# Side-chain replacements in a minibinder for a bacterial lipocalin

## The starting design

The starting design was a 63-residue minibinder of three helices and a short C-terminal tail, modelled against a bacterial lipocalin domain protein.

Target sequence: MIELLDGINLEKYMGTWLEMARKPAFFQKTCKSAKAEYELEYEGSMPIIKVKNICTKENGEISQANGKARVKSPRALAVKFSIFMNIFNKPNYEIVYIDTNYQISIVGSPDKKYLWILSREILVKEQINSLLEIAKQRGFDTSDVIFDEY

Starting binder sequence: MIFDDLLEFLEALKGENEILKKIGNFFEKQVLKAKDEDDEEAAEEIEERISDEVNDYYMEKLR

Helix 1 lay against the target's Phe84, helix 2 against its Phe27, and helix 3 ran between the loops carrying them. In the tail, binder Leu62 sat among target Val79, Phe81, Tyr93 and Trp116, while Arg63 formed a salt bridge with target Glu19.

All structures and changes in binding came from computation, not from experiment. Each mutant was built on and compared with the working design, the best one so far. Replacements always refer to the binder.

## Helix 3 and the tail

Glu53Leu + Tyr57Met + Glu60Ile scored below the starting design. All three original helix 3 residues had touched target Phe27, and Glu60 had also hydrogen-bonded to that loop's backbone, which an isoleucine side chain cannot do. The mutant could not be placed reliably, so its contacts were unknown.

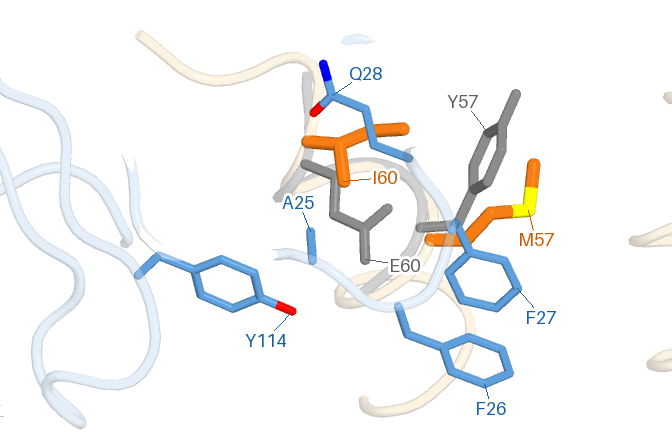
Glu60Ile and Tyr57Met near target Phe26, Phe27 and Gln28, with old side chains gray, new ones orange and target residues blue. Only one of the repeated predictions is pictured each time, with dashes for its possible hydrogen bonds; the text counts only contacts that most of the models share.

Glu47Lys + Glu60Gln + Leu62Met was predicted to improve binding greatly and became the working design. On helix 3, Lys47 reached target Phe88, where glutamate had made no lasting contact. Gln60 gave up the backbone hydrogen bonds but rested against target Phe27 and Gln28. Flexible Met62 kept leucine's partners and added target Asn92. The new Phe88 contact, joined by binder Ser51, may have helped, but no replacement was tested alone.

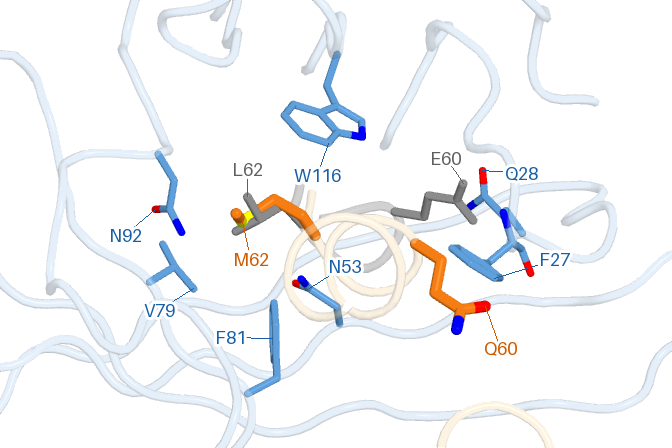
Leu62Met and Glu60Gln with target Phe27, Gln28, Val79, Phe81, Asn92 and Trp116.

Ala12Gly + Tyr57Leu was predicted to weaken binding. Glycine in helix 1 only grazed target Phe84, which alanine had packed against, while Leu57 still met target Phe27. Glycine's poor helix propensity or the loss of an aromatic ring could have been responsible.

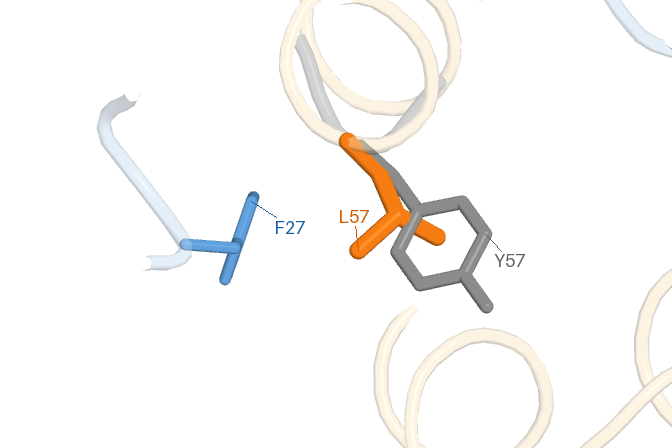
Tyr57Leu beside target Phe27.

Glu53Val + Asp56Ile + Met62Phe scored far below the working design. Ile56 lay against target Phe26 and Phe27 but could not reproduce aspartate's salt bridge to target Lys113 or hydrogen bond to Tyr114. Phe62 added target Met85 yet lost the backbone hydrogen bond to Trp116, and Val53 lost a marginal contact. The extra nonpolar packing apparently did not repay the missing polar bonds.

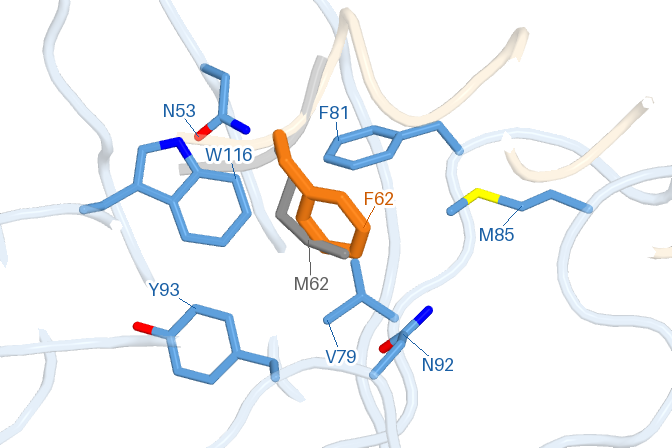
Met62Phe among target Val79, Phe81, Met85, Tyr93 and Trp116.

Glu53Asp + Lys61Phe + Met62Leu left predicted binding essentially unchanged and was not kept. Asp53 brushed target Phe27 as glutamate had. Phe61, at the end of helix 3, retained lysine's contacts with target Ala65 and Phe81, and Leu62 lost only target Asn92.

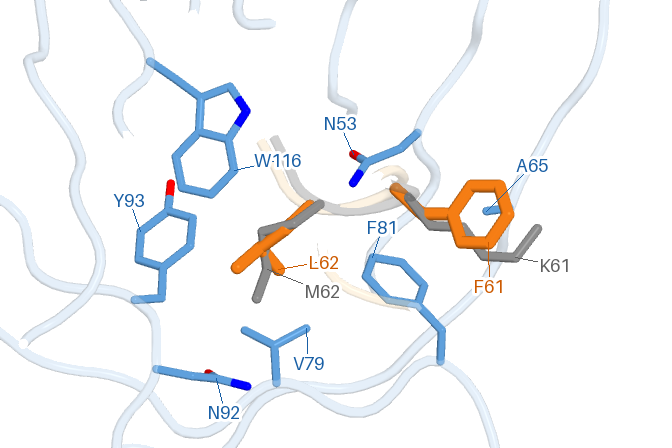
Met62Leu and Lys61Phe with target Asn53, Ala65, Val79, Phe81 and Trp116.

Asn55Asp + Arg63Ala was predicted to strengthen binding and was carried forward. Asp55 on helix 3 preserved a hydrogen bond to the backbone of target Asn86, and its charge may have made it a better acceptor. Ala63 kept the backbone bond to target Tyr38 but shed arginine's packing and its salt bridge to target Glu19. That bridge was evidently dispensable, although the contacts did not explain the gain.

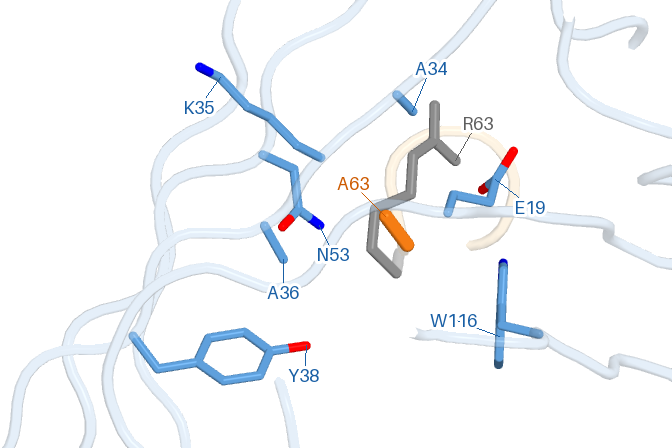
Arg63Ala near target Glu19, Ala34, Ala36, Tyr38 and Asn53.

Glu44Asn + Lys61Tyr scored above the working design and replaced it. Position 44 on helix 3 made no persistent target contact in either form. Tyr61 had the same partners as lysine, packing against target Ala65 and Phe81 and bonding through its backbone to target Asn53. A ring may have suited this nonpolar surface better, though the two replacements were not separated.

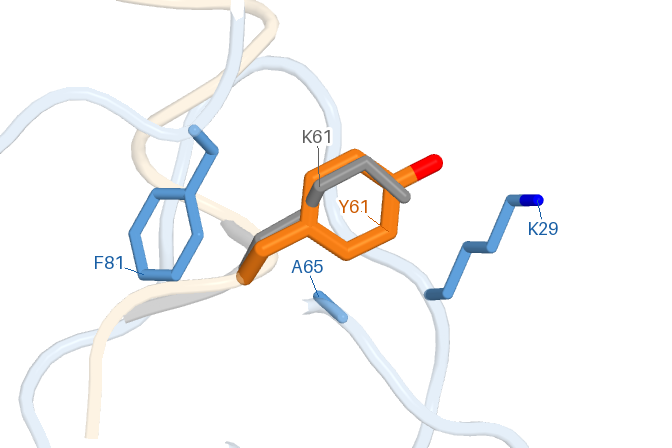
Lys61Tyr beside target Lys29, Ala65 and Phe81.

Glu53Asp + Tyr61Phe + Met62Leu was predicted to impair binding. Asp53 withdrew somewhat from target Phe27, and Phe61 kept tyrosine's contacts. The tail rearranged: Leu62 left target Phe81, and its backbone bond moved from target Trp116 to Asn53, while Ala63's moved from target Tyr38 to Trp116. These three residues had earlier matched a design containing Lys61, so losing an advantage of tyrosine was one plausible explanation.

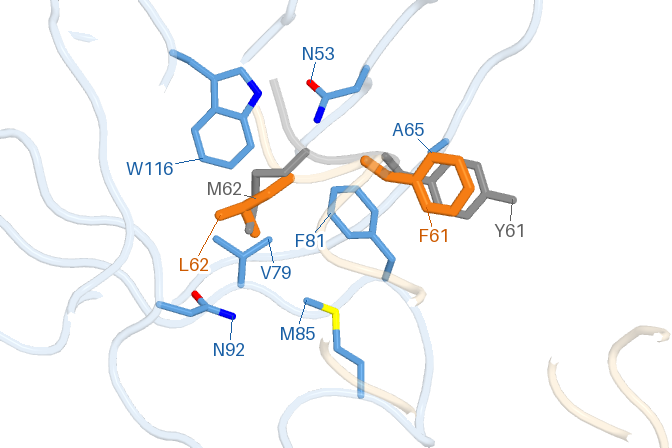
Met62Leu and Tyr61Phe with target Asn53, Ala65, Val79, Phe81 and Trp116.

## Helix 1 and the target's Phe84 loop

Glu16Gln + Asp38Gly scored about level with the working design, which was retained. Gln16 in helix 1 lay against target Phe84 just as glutamate had, suggesting that charge mattered little there. Position 38, in a binder loop, stayed clear of the target.

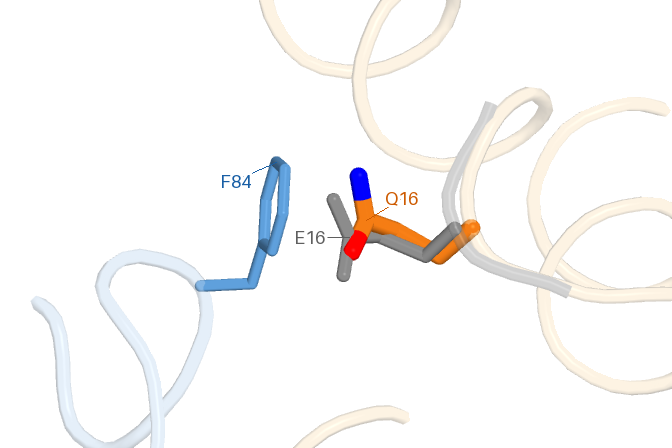
Glu16Gln beside target Phe84.

Leu13Trp + Ile23Met was predicted to weaken binding sharply. Trp13 still met target Phe84, and Met23 on helix 2 touched target Phe27 more fully than isoleucine had. However, binder Phe9 and Lys47 lost target Ile87, and binder Ile19 lost Phe27. The bulky indole may have pushed neighbouring surfaces apart.

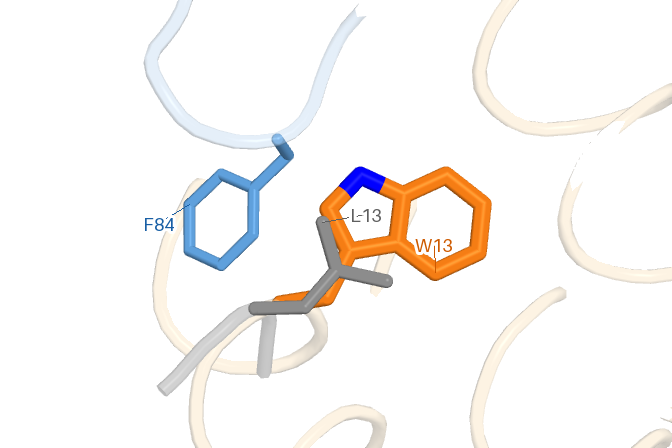
Leu13Trp against target Phe84.

Ala12Asn + Tyr57Phe made no appreciable difference to predicted binding and was set aside. Asn12 maintained the contact with target Phe84, and Phe57 the contact with target Phe27. The hydroxyl of Tyr57 therefore appeared unnecessary.

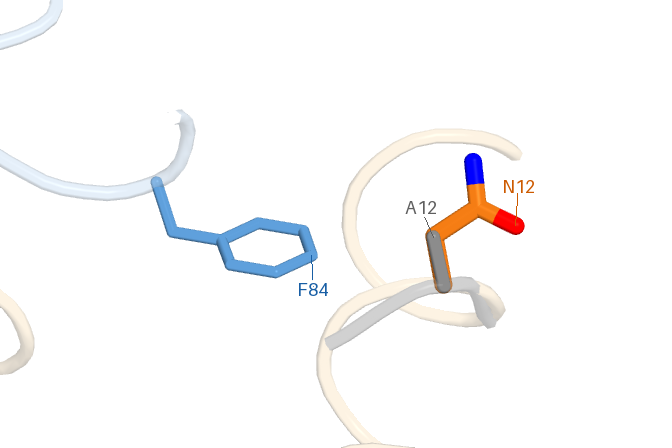
Ala12Asn next to target Phe84.

Phe9Ser + Leu13Tyr + Ser51Pro scored well below the working design. Tyr13 stayed on target Phe84, but the small Ser9 lost the helix 1 phenylalanine's contacts with target Phe84 and Ile87. Pro51 scarcely reached target Ile87 and Phe88, both of which serine had touched, and binder Lys47 and Glu48 also came away. Proline, lacking a backbone NH, may have distorted helix 3.

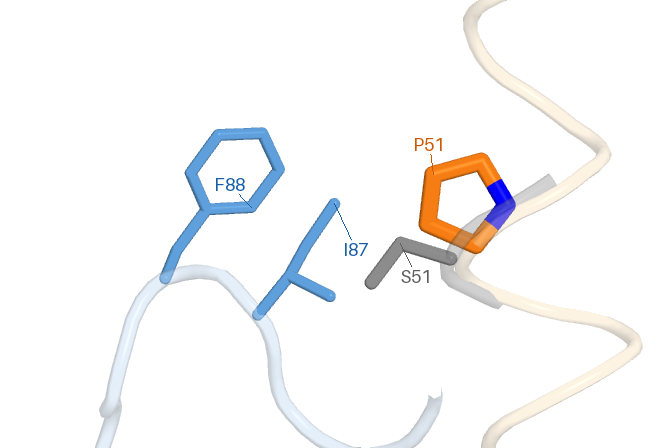
Ser51Pro near target Ile87 and Phe88.

## The binder's C-terminal end and the target's Trp116 pocket

Lys47Met + Gln60Ser + Met62Leu was predicted to impair binding severely. Met47 lost lysine's contacts with target Ile87 and Phe88, despite being more hydrophobic. The shorter Ser60 traded packing against target Phe27 and Lys29 for a hydrogen bond to the Phe27 backbone. Leu62 kept methionine's partners, so the other two replacements seemed likelier causes, although binder Met59 also lost target Trp116.

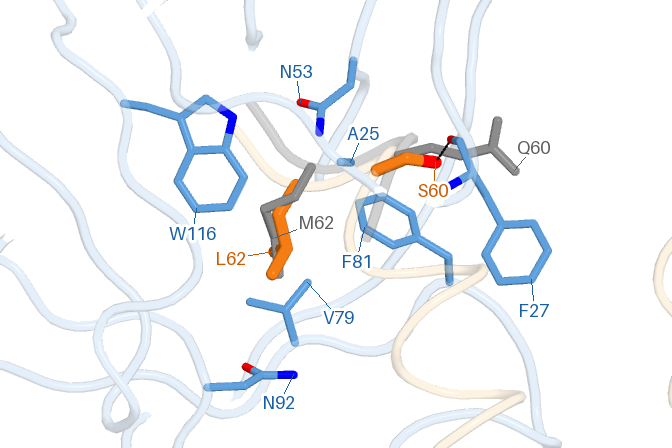
Met62Leu and Gln60Ser with target Phe27, Val79, Phe81 and Trp116.

Phe9His + Met59Leu fell far below the working design in score. Phe9 had covered target Phe84 and Ile87, and Met59 on helix 3 had lain against target Tyr114 and Trp116. A more polar ring and a branched chain may have fitted these sites poorly, but no dependable bound structure emerged to show it.

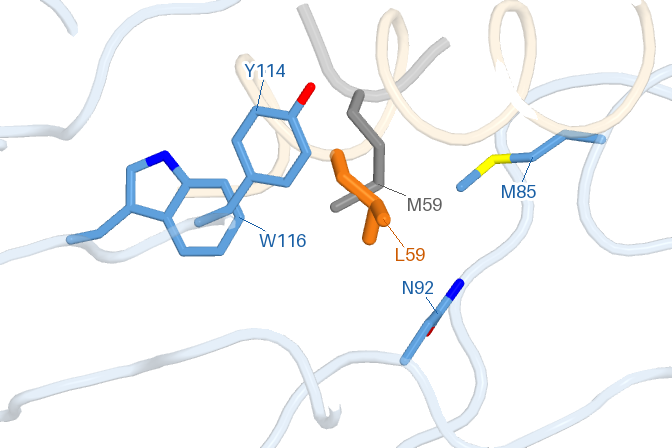
Met59Leu near target Met85, Asn92, Tyr114 and Trp116.

Lys47Arg + Met59Ile + Ala63Glu was predicted to weaken binding greatly. Glu63 gained packing but placed a negative charge near target Glu19, a probable repulsion. Ile59 kept both aromatic partners. Arg47 lost target Ile87 and only skimmed Phe88, and binder Glu48 and Ser51 also lost their hold on that loop.

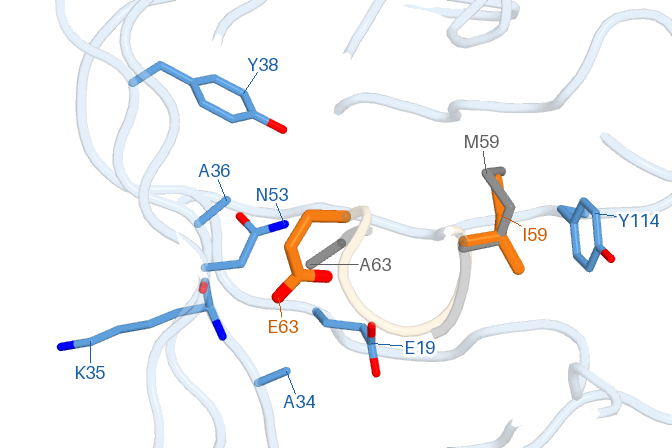
Ala63Glu and Met59Ile with target Glu19, Lys35, Ala36, Tyr38 and Tyr114.

With Tyr61Trp + Met62Leu, the score dropped far below that of the working design. Trp61 kept tyrosine's partners and spread onto others, including target Lys29, Cys55 and Gln64. The tail's backbone bonds shifted as they had with Phe61 and Leu62, and binder Met59 lost target Trp116. The larger ring may have crowded the site despite its added contacts.

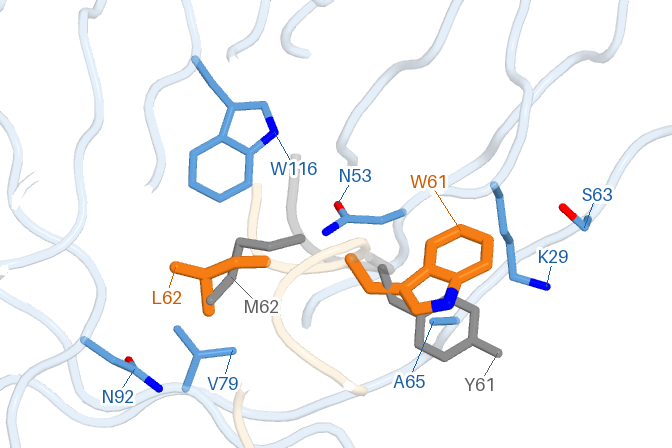
Met62Leu and Tyr61Trp with target Lys29, Asn53, Ala65, Val79 and Trp116.

## Helix 3, the tail and the flanking target loops

Ser51Ile + Val54Ile + Tyr58Thr was predicted to impair binding markedly. On helix 3, Ser51 had touched target Ile87 and Phe88, Val54 had met Phe84, and Tyr58 had contacted Ser82 and Met85. The mutant's placement was too uncertain to interpret, though it enlarged two packed side chains and removed a ring.

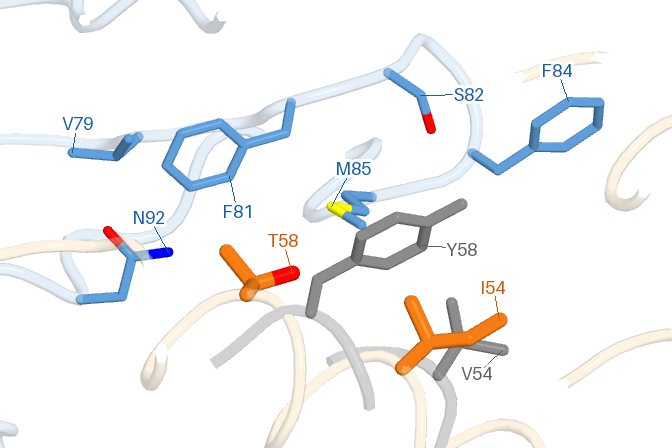
Tyr58Thr and Val54Ile with target Phe81, Ser82, Phe84 and Met85.

Glu16Thr + Gln60Leu + Ala63Tyr scored much lower than the working design. Thr16 and Leu60, both shorter and branched, made only glancing contact with target Phe84 and Phe27, respectively, and position 60 lost target Lys29. Tyr63 added packing against target Ala34, Ala36, Asn53 and Ile54, which apparently did not compensate.

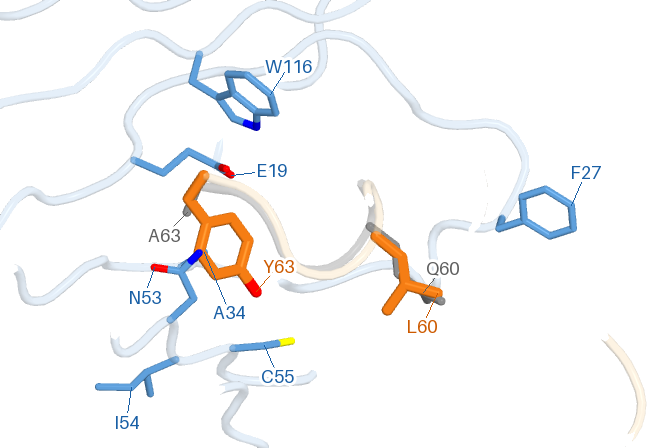
Ala63Tyr and Gln60Leu with target Glu19, Phe27, Ala34, Asn53 and Ile54.

Asp55Glu + Tyr58Glu was predicted to weaken binding substantially. The longer Glu55 bonded to target Asn92 instead of the Asn86 backbone. Glu58 hydrogen-bonded to target Ser82 and touched Met85, but lost tyrosine's packing against Ser82. Placing a carboxylate where a ring had sat probably carried a desolvation cost.

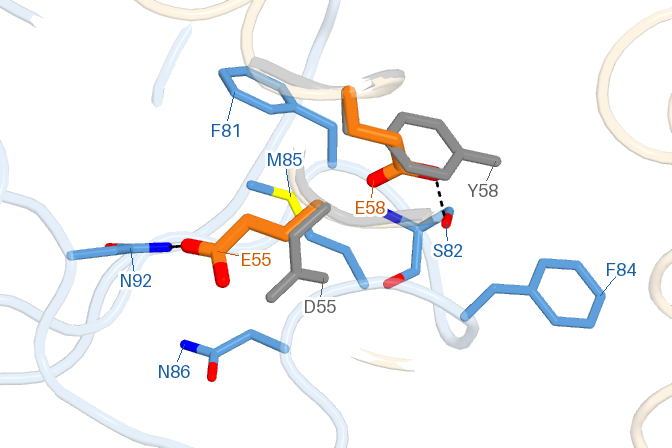
Tyr58Glu and Asp55Glu with target Ser82, Met85, Asn86 and Asn92.

## The resulting interface and the target's preferences

The best design carried Glu44Asn + Glu47Lys + Asn55Asp + Glu60Gln + Lys61Tyr + Leu62Met + Arg63Ala. It scored far above the starting design, and its interface was predicted with confidence.

Final binder sequence: MIFDDLLEFLEALKGENEILKKIGNFFEKQVLKAKDEDDEEAANEIKERISDEVDDYYMQYMA

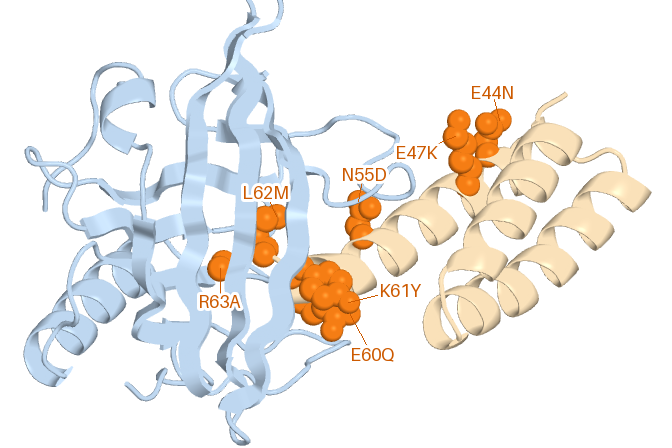
The final complex, with the target pale blue, the binder pale orange and side chains that differ from the start as orange spheres.

Because replacements came in groups, preferences at individual positions remained inferences. The predictions favored covering target Phe84, Ile87 and Phe88 with the binder's aromatic Phe9, medium-sized Leu13 and Val54, long Lys47 and small Ser51. At target Phe27, they favored a ring at binder position 57 and glutamine at 60. The favored polar anchors were Asp55 to the target's Asn86 backbone, Asp56 to its Lys113 and Tyr114, and Tyr58 to its Ser82. Around target Phe81 and Trp116, the preferred set was flexible Met59 and Met62, aromatic Tyr61 and small Ala63, with backbone bonds to target Asn53, Trp116 and Tyr38.

The predictions argued against glycine or proline at the helical contacts tested, larger rings at binder positions 13 and 61, an acid near target Glu19, and trading polar anchors for hydrophobic bulk.